# Design review: a nanobody against a virulence factor domain-containing protein

The target is a virulence factor domain-containing protein from Pseudomonadota; the chain shown may be one domain of it. The binder is a nanobody, a single antibody domain that makes most of its contacts through three loops, CDR1 to CDR3. Both chains are numbered sequentially.

Target sequence: MEKVIVCWRDVPAQVIIKHRRKRATVELSERFQKAIDKAAMRAGKADSDAYMEDWCRRSSPHAGVGSLEDIAKNVADSIESDYSDDVLSKMVADVGYRVR

Starting binder sequence: QVQLVESGGGLVQVGGSLRLSCVVSGSLFRIAIVGWYRQAPGKRREMVADIFVTGIPIYAGSVKGRFTISRDNAKKTSYLQMNNVKPEDTGVYYCRLIKPSSYWGQGTQVTVSS

Predicted complex (target, then binder):
Amino acid sequence: MEKVIVCWRDVPAQVIIKHRRKRATVELSERFQKAIDKAAMRAGKADSDAYMEDWCRRSSPHAGVGSLEDIAKNVADSIESDYSDDVLSKMVADVGYRVR
Amino acid sequence: QVQLVESGGGLVQVGGSLRLSCVVSGSLFRIAIVGWYRQAPGKRREMVADIFVTGIPIYAGSVKGRFTISRDNAKKTSYLQMNNVKPEDTGVYYCRLIKPSSYWGQGTQVTVSS
């Protein structure tokens, strides 16, 4: 099965789990989109065309047990845990990029 | 599935005021930038105003100081308050949810009469 993370630059916004012809989708919490908004303003990407250029999809093979919905939820929960408010604030300061 | 329904358009006198509304069905409203666009006959559709999820507005230069965009997340509604309208404000006004997949309303006609 395939895991797709929909991101604005490095900031994740949505998890998609695909298997065969089925998919499950989970939106991350509002704090992620708020971080994206702030990063876009700092980057000068406030108009809609410029803003849309930086959306991307990151696909990888994924293994999990249970329904696609459960797998998508578990991936989303892991991302919520990995991206504390402090991490998101630093990414805003770095205009949407995760610095090493 | 997402639907956007604009309302509040109509005839308005030069210098007058009009308030447009965009009601959005579905859960995407709270996580999307809302945009208002307009198109006059024979012209390209142009941005009028955007409002970010954080509530920060961005305006086209031609409407700055005259128009105010707002959003009410509880009602899933965006408003465009149009004040001191001019003949060049005539057109069909569209709302849009700005996400990787764009979603548009059907449009509402605004006609500014002299």

Every structure and every verdict on binding below is computed, not measured at the bench.

The binder sits on a mostly helical surface of the target. At the start, CDR1 Ile31 packs on the target's Glu27 and Gln33, and Ile33 on its Tyr51. CDR2 covers the stretch from Gln33 to Ala46, with Phe52 against Asp37, Met41 and Ala46. In CDR3, Ile98 rests on Tyr51 and Met52, and Pro100 on Val6 and Trp55. Framework Tyr37 hydrogen-bonds to Ser48. The surface therefore mixes greasy patches with charged residues.

Each trial is compared with the baseline, the best design so far.

## 1. Val53→His + Thr54→Tyr

Both changes are in CDR2. Val53 packs on the target's Gln33, Lys34 and Asp37, and its backbone hydrogen-bonds to Asp37. Thr54 makes a backbone hydrogen bond to the same aspartate.

Here's my read on Val53→His + Thr54→Tyr: probably a loss in affinity. The baseline stays as it was. Neither new side chain can be placed with confidence, so there are no contacts to compare. Both are larger than the ones they replace, and crowding is a plausible cause.

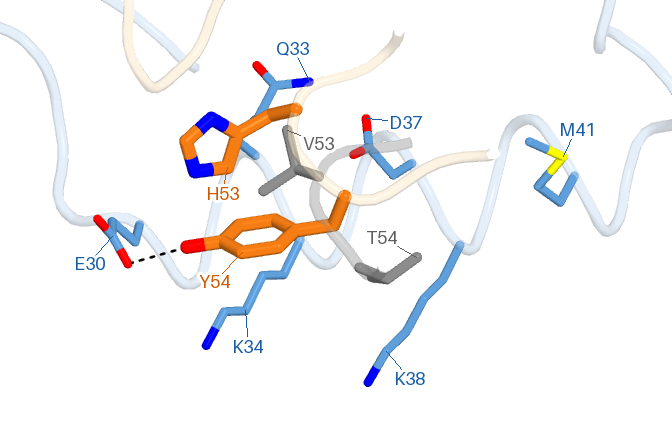
Val53→His and Thr54→Tyr near the target's Gln33, Lys34 and Asp37, with the old side chains in gray, the new ones in orange and the target's residues in blue. Only one of the repeated predictions is pictured each time, with dashes for its possible hydrogen bonds; only those that persist from model to model count as bonds in the text.

## 2. Val53→Thr + Lys99→Arg

Val53 is as described above. Lys99, in CDR3, has only marginal contact with the target's Glu27, Gln33, Met52 and Trp55.

Variant Val53→Thr + Lys99→Arg -> predicted affinity gain. It becomes the baseline. Thr53 keeps the backbone bond to Asp37 and adds one from its side chain, though its packing narrows to Asp37 alone and Thr54 loses its own backbone bond there. Arg99 forms a salt bridge with Glu27 and a hydrogen bond to Gln33. The new polar and charged contacts probably account for the gain, but the two changes can't be separated.

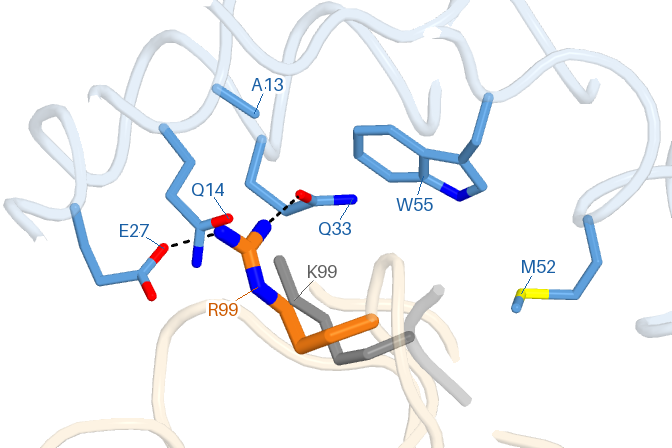
Lys99→Arg beside the target's Glu27, Gln33 and Trp55.

## 3. Asp50→Ala + Phe52→Glu + Thr53→Arg

All three are in CDR2. Asp50 only grazes the target's Ser48. Phe52 packs on Asp37, Met41 and Ala46. Thr53 holds Asp37 through both backbone and side chain.

The Asp50→Ala + Phe52→Glu + Thr53→Arg variant — a predicted drop; expected to bind the target far worse. The baseline is unchanged. The model finds no reliable position for any of the three. One likely contributor is Glu52, which swaps an aromatic ring for a negative charge in a spot that touches both greasy residues and the acidic Asp37.

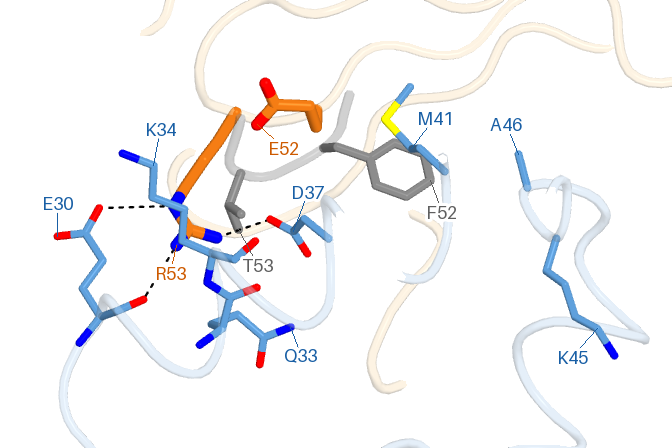
Thr53→Arg and Phe52→Glu near the target's Asp37, Met41 and Ala46.

## 4. Ile31→Thr + Thr54→Asp

In the current baseline, CDR1 Ile31 packs on the target's Glu27, Glu30 and Gln33, while Thr54 now packs on Lys38.

If I had to sum up the prediction for Ile31→Thr + Thr54→Asp, it'd be "far worse". The baseline stands. Neither residue is placed dependably. Thr31 is smaller and more polar than isoleucine, so lost greasy packing is a reasonable suspicion, but this pair doesn't show which change does the damage.

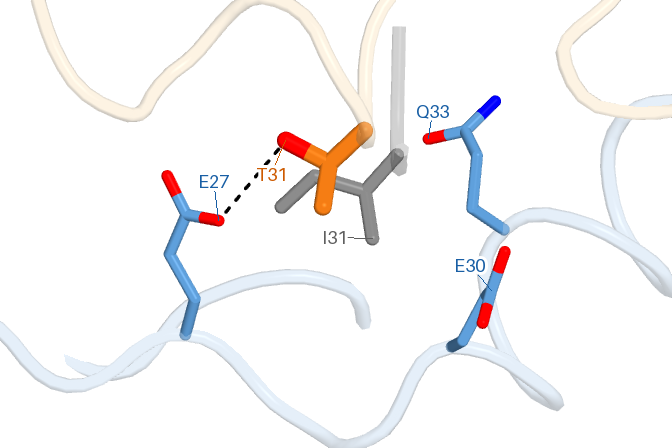
Ile31→Thr facing the target's Glu27, Glu30 and Gln33.

## 5. Ile31→Asn

This change tests position 31 alone. Ile31 has the same packing as in the previous trial.

Here's my read on Ile31→Asn: probably a large loss in affinity. The baseline is kept. Asn31 has no trustworthy placement. With nothing else altered, the predicted loss belongs to this position, and the likeliest reason is that a polar amide can't replace isoleucine's greasy bulk, even though the target residues here are themselves polar or charged.

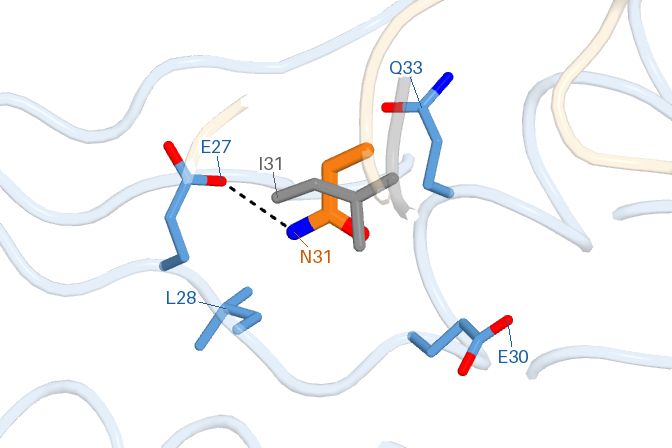
Ile31→Asn facing the target's Glu27, Glu30 and Gln33.

## 6. Asp50→Asn + Thr54→Ser

Asp50 sits at the edge of the target's Ser48 without firm contact. Thr54 packs on Lys38.

Variant Asp50→Asn + Thr54→Ser -> predicted affinity loss. The baseline doesn't move. Asn50 stays as marginal to Ser48 as Asp50 was. Ser54 no longer packs on Lys38 and only brushes Asp37. Serine lacks threonine's methyl group, which may explain the lost packing, though the removed charge at position 50 could also matter.

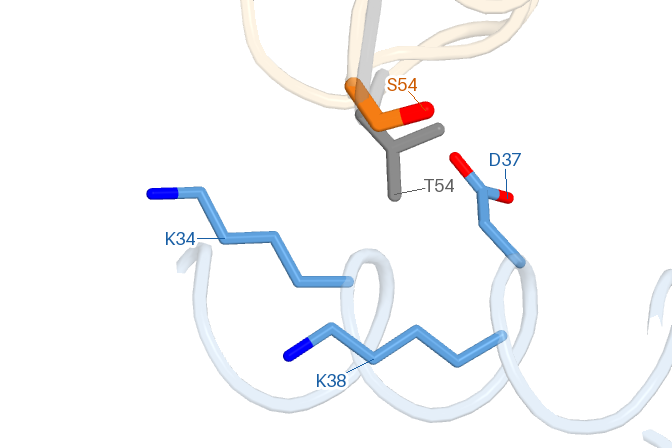
Thr54→Ser near the target's Lys34, Asp37 and Lys38.

## 7. Ile33→Met + Thr54→Glu

CDR1 Ile33 packs on the target's Tyr51, and Thr54 on its Lys38.

The Ile33→Met + Thr54→Glu variant — a predicted drop; expected to bind the target worse. The baseline remains. Met33 packs on Ser48 as well as Tyr51, Glu54 forms a salt bridge with Lys34, and Asp50 now hydrogen-bonds to Ser48's side chain and backbone. The one listed loss elsewhere is Thr53's packing on Asp37. These contacts don't explain the result: the list looks richer, yet the prediction is poorer.

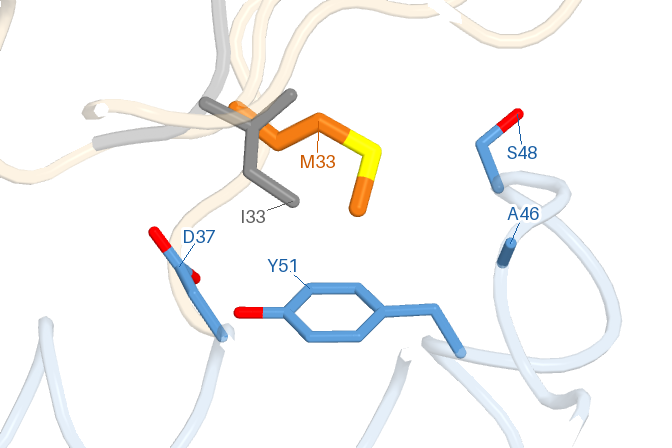
Ile33→Met near the target's Ser48 and Tyr51.

## 8. Pro100→Ala

Pro100, in CDR3, packs on the target's Val6 and Trp55.

If I had to sum up the prediction for Pro100→Ala, it'd be "far better". This is the new baseline. Ala100 gives up Val6 and keeps Trp55. Around it, Arg99 gains a backbone hydrogen bond to Trp55, Ile58 reaches Met41 and Ile98 reaches Ser48. Leu28 loses Glu27, and Ile31 loses Glu30. Proline's ring restrains the backbone, so alanine may simply let the loop settle better.

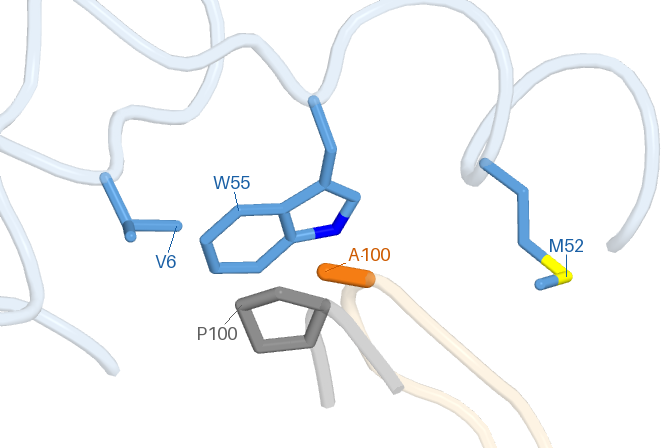
Pro100→Ala near the target's Val6 and Trp55.

## 9. Ile56→Val + Pro57→Ile + Ser101→Asp

CDR2 Ile56 packs on the target's Met41. Neighbouring Pro57 has no lasting contact, and CDR3 Ser101 merely skims Met52.

Here's my read on Ile56→Val + Pro57→Ile + Ser101→Asp: probably a gain in affinity. It's carried forward as the baseline. Val56 keeps Met41, and Ile57 still has no steady partner. Asp101 forms a salt bridge with the target's Arg57, while binder Arg30 loses its packing on Glu30. The opposite charges at Asp101 and Arg57 are the most visible reason for the gain, but the other two changes may contribute.

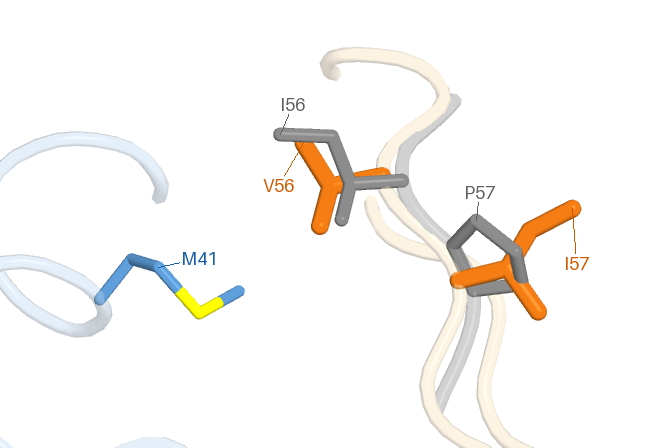
Ile56→Val and Pro57→Ile near the target's Met41.

## 10. Thr53→His + Ile98→Leu + Arg99→Asn

Thr53 packs on the target's Gln33 and Asp37 and bonds to Asp37 through backbone and side chain. Ile98 packs on Ser48, Tyr51 and Met52. Arg99 has its salt bridge with Glu27, its bond to Gln33, and both packing and a backbone bond at Trp55.

Variant Thr53→His + Ile98→Leu + Arg99→Asn -> predicted affinity loss, and a large one. The baseline holds. None of the new residues settles into a dependable position. Asn99 has no charge to pair with Glu27, a probable part of the cost, but three changes together leave the blame shared.

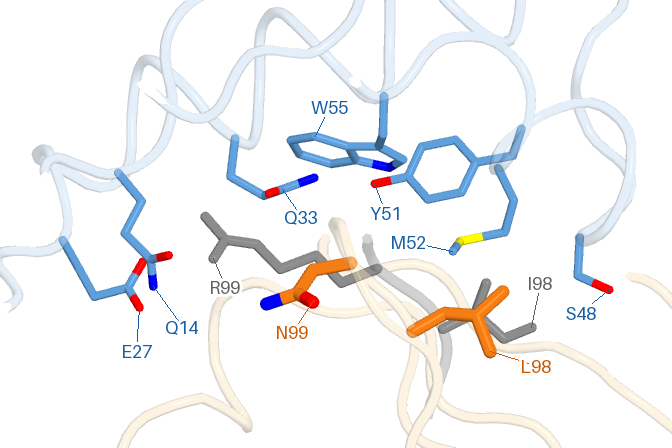
Arg99→Asn and Ile98→Leu near the target's Glu27, Tyr51, Met52 and Trp55.

## 11. Arg99→Trp

Here position 99 changes alone, from the same well-connected arginine.

The Arg99→Trp variant — a predicted drop; expected to bind the target worse. Arg99 stays in the baseline. Trp99 packs on the target's Val6, Gln14 and Trp55, and retains the bonds to Gln33 and to Trp55. What disappears is the salt bridge with Glu27. That lost charge pairing is the likely reason, since the extra aromatic packing doesn't make up for it in the prediction.

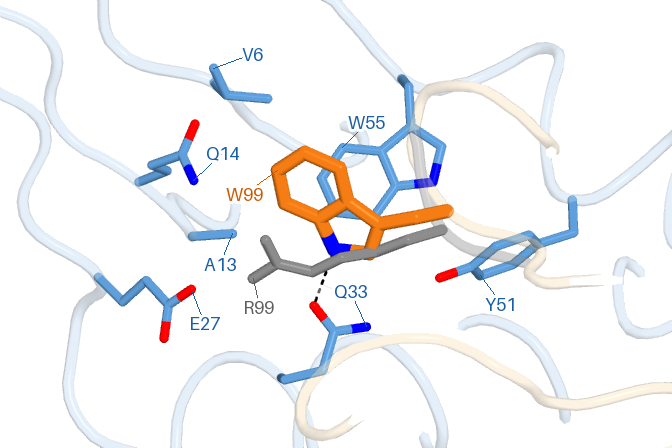
Arg99→Trp near the target's Val6, Glu27, Gln33 and Trp55.

## 12. Arg30→Lys + Thr54→Asn

Binder Arg30, in CDR1, forms a salt bridge with the target's Glu30. Thr54 packs on Lys38.

If I had to sum up the prediction for Arg30→Lys + Thr54→Asn, it'd be "far worse". The baseline is untouched. Lys30 has no stable partner, and Asn54 merely approaches Asp37. Phe52 stops packing on Asp37, and Thr53 loses its packing and backbone bond there. Lysine carries the same charge as arginine, so charge alone doesn't explain the result; the hold on Asp37 has weakened, but either change could be responsible.

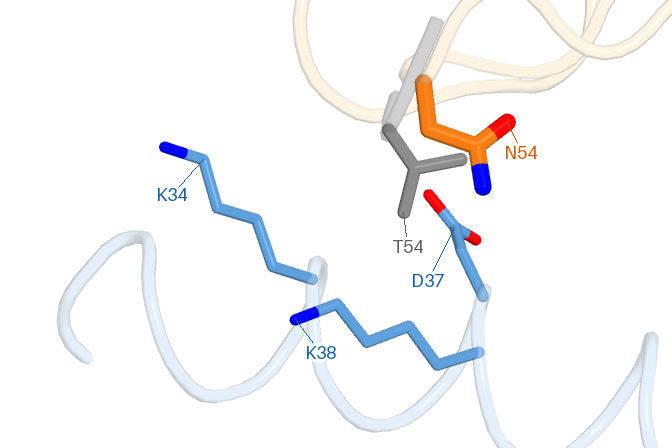
Thr54→Asn near the target's Lys34, Asp37 and Lys38.

## 13. Phe52→Tyr + Thr54→Glu + Ser102→Tyr

Phe52 packs on the target's Asp37, Met41 and Ala46, Thr54 on Lys38, and CDR3 Ser102 on Met52.

Here's my read on Phe52→Tyr + Thr54→Glu + Ser102→Tyr: probably a large loss in affinity. The baseline is retained. Several contacts are gained: Tyr52 bonds to Ala46's backbone, Tyr102 to Asp49, Asp50 to Ser48 and Arg99 to Ala13's backbone. But Tyr52 leaves Asp37, as does Thr53's packing, and Glu54 lies against Lys34 and Asp37. Placing one negative charge near another is a plausible penalty, though not an isolated one.

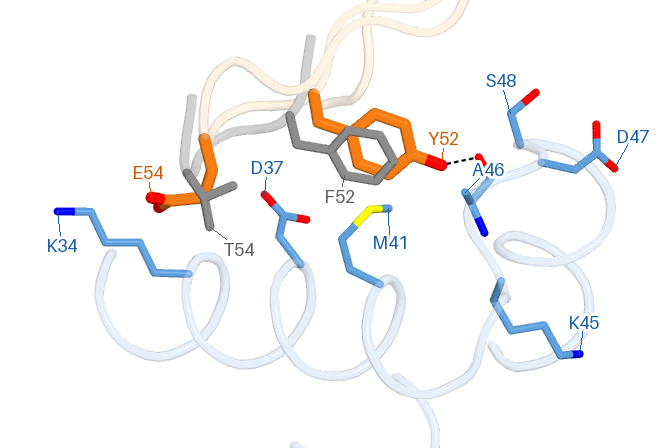
Phe52→Tyr and Thr54→Glu near the target's Lys34, Asp37, Met41 and Ala46.

## 14. Thr53→Val + Arg96→Tyr + Arg99→Gly

Thr53 and Arg99 have the contacts described in trial 10. Arg96, in CDR3, hydrogen-bonds to the target's Ser48.

Variant Thr53→Val + Arg96→Tyr + Arg99→Gly -> predicted affinity loss, again large. The baseline is unaltered. No new side chain is confidently positioned. Glycine has no side chain to reach Glu27 or Gln33, so losing Arg99 probably hurts, but the shares of the other two are unknown.

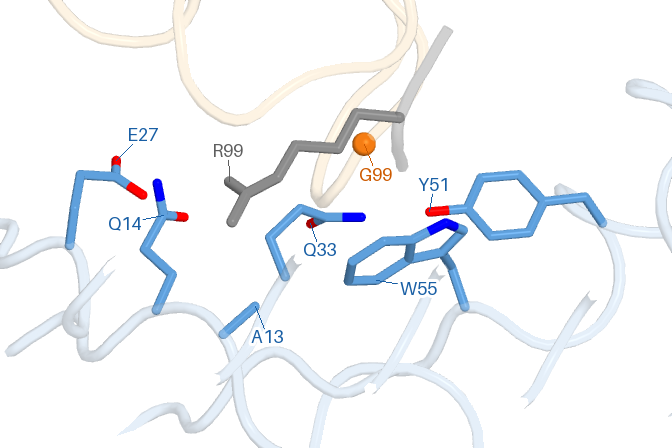
Arg99→Gly near the target's Glu27, Gln33 and Trp55.

## 15. Phe52→Val + Ile98→His + Arg99→Tyr

This set replaces Phe52 on Asp37, Met41 and Ala46, Ile98 on Ser48, Tyr51 and Met52, and Arg99 with its contacts to Glu27, Gln33 and Trp55.

The Phe52→Val + Ile98→His + Arg99→Tyr variant — a predicted drop; expected to bind the target far worse. The baseline persists. The model commits to no position for any of them. Less greasy bulk at 52, more polarity at 98 and no full positive charge at 99 could each contribute.

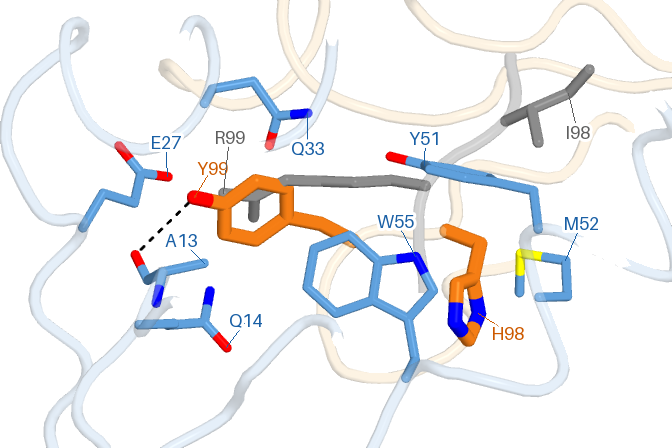
Arg99→Tyr and Ile98→His near the target's Glu27, Tyr51, Met52 and Trp55.

## 16. Thr54→Ser + Arg99→Thr + Ala100→Glu

Thr54 packs on the target's Lys38 and Ala100 on its Trp55. Arg99 again brings its full set of contacts.

If I had to sum up the prediction for Thr54→Ser + Arg99→Thr + Ala100→Glu, it'd be "far worse". The baseline survives. None of the replacements has a clear placement. Thr99 is too short and uncharged to stand in for arginine, a likely factor, while Glu100 adds size and charge where a small residue sat.

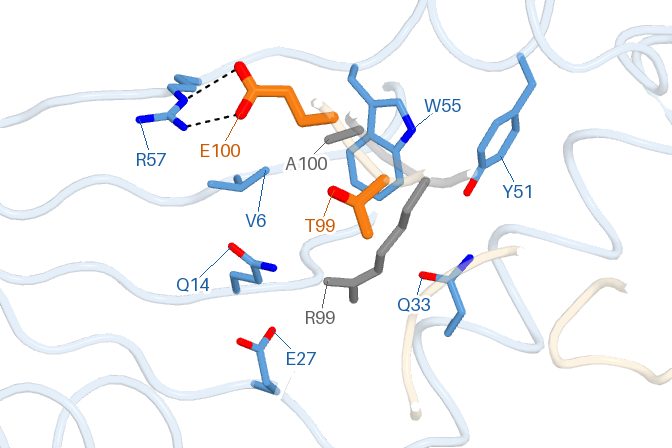
Arg99→Thr and Ala100→Glu near the target's Glu27, Gln33, Trp55 and Arg57.

## 17. Ala100→Pro

Position 100 is changed alone. Ala100 packs on the target's Trp55.

Here's my read on Ala100→Pro: probably a large loss in affinity. Alanine stays in the baseline. Pro100 packs on Val6 and Trp55, and Leu28 touches Glu27. In exchange, Arg99 loses its packing and backbone bond at Trp55, and Ile58 loses Met41. Proline's backbone restraint probably disturbs its neighbours more than its added packing helps.

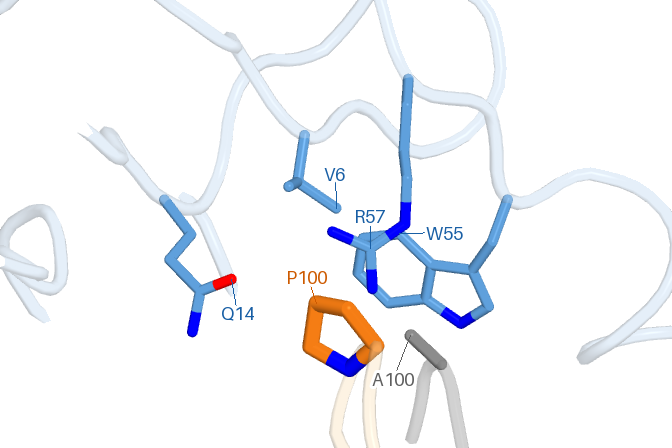
Ala100→Pro near the target's Val6 and Trp55.

## 18. Ile31→Ser + Ile33→Thr + Arg96→Val

Ile31 packs on the target's Glu27 and Gln33, Ile33 on Tyr51, and Arg96 hydrogen-bonds to Ser48.

Variant Ile31→Ser + Ile33→Thr + Arg96→Val -> predicted affinity loss, a large one. The baseline remains in place. All three new residues lack a believable position. Two isoleucines become smaller and more polar, and valine can't hydrogen-bond to Ser48 through its side chain; any of these may matter.

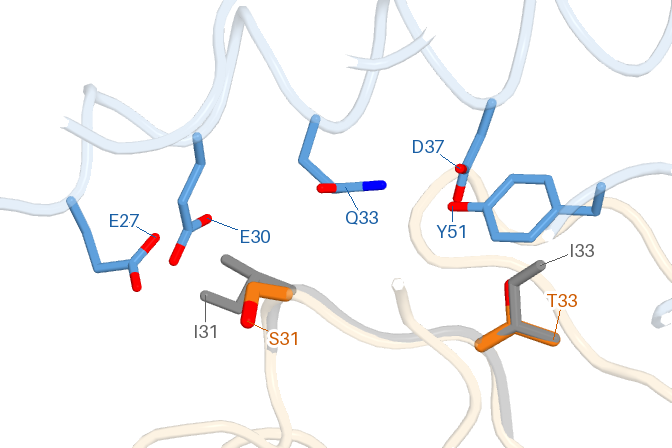
Ile33→Thr and Ile31→Ser near the target's Glu27, Gln33 and Tyr51, with the variant laid onto the earlier design's pose.

## 19. Phe52→Leu + Ser102→Ala

Phe52 packs on the target's Asp37, Met41 and Ala46, and Ser102 on Met52.

The Phe52→Leu + Ser102→Ala variant — a predicted drop; expected to bind the target worse. The baseline is kept. Leu52 still packs on Asp37 and Met41 but loses Ala46, and Ile58 lets go of Met41. Ala102 keeps Met52. Leucine is greasy but lacks the aromatic ring, so reduced coverage at 52 is the likelier cause.

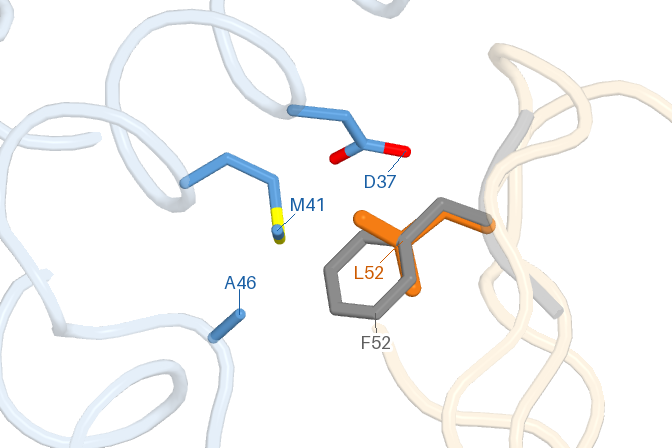
Phe52→Leu near the target's Asp37, Met41 and Ala46.

## The final design

The best design overall is the baseline set in trial 9, which is predicted to bind far better than the start. It carries Val53→Thr, Ile56→Val, Pro57→Ile, Lys99→Arg, Pro100→Ala and Ser101→Asp.

Final binder sequence: QVQLVESGGGLVQVGGSLRLSCVVSGSLFRIAIVGWYRQAPGKRREMVADIFTTGVIIYAGSVKGRFTISRDNAKKTSYLQMNNVKPEDTGVYYCRLIRADSYWGQGTQVTVSS

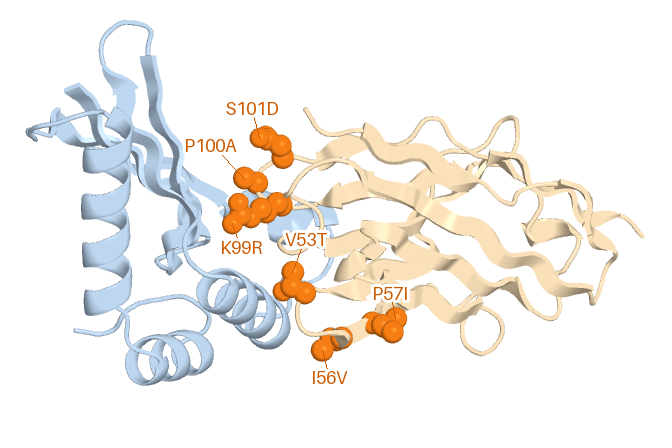
The whole final complex, with the target in pale blue, the binder in pale orange and the side chains that differ from the start as orange spheres.

## What this target wants from a binder

The predictions favor a greasy CDR1 anchor. Ile31 is the clearest case: asparagine alone is costly there, and the threonine and serine combinations fail too. Ile33 suits Tyr51, though its replacements were only tried alongside other changes.

In CDR2, keep a large aromatic side chain at 52. Phenylalanine outperforms every set containing glutamate, tyrosine, valine or leucine. At 53, threonine bonds to Asp37 through both backbone and side chain, and no set that replaces it does better. Threonine also looks best at 54, where larger, acidic and smaller substitutes all sit in losing sets, but never alone.

In CDR3, position 99 wants arginine for Glu27 and Gln33; tryptophan alone falls short despite good packing. Position 100 wants alanine and not proline, the best-supported lesson here because the change was tested in both directions. An acid at 101 can pair with Arg57. Ile98 and Arg96 are worth keeping, with less certainty.

Avoid adding negative charge near Asp37, polar residues in place of Ile31, and proline at 100. Above all, don't judge a variant by its number of contacts: several gained new ones and were still predicted to bind worse.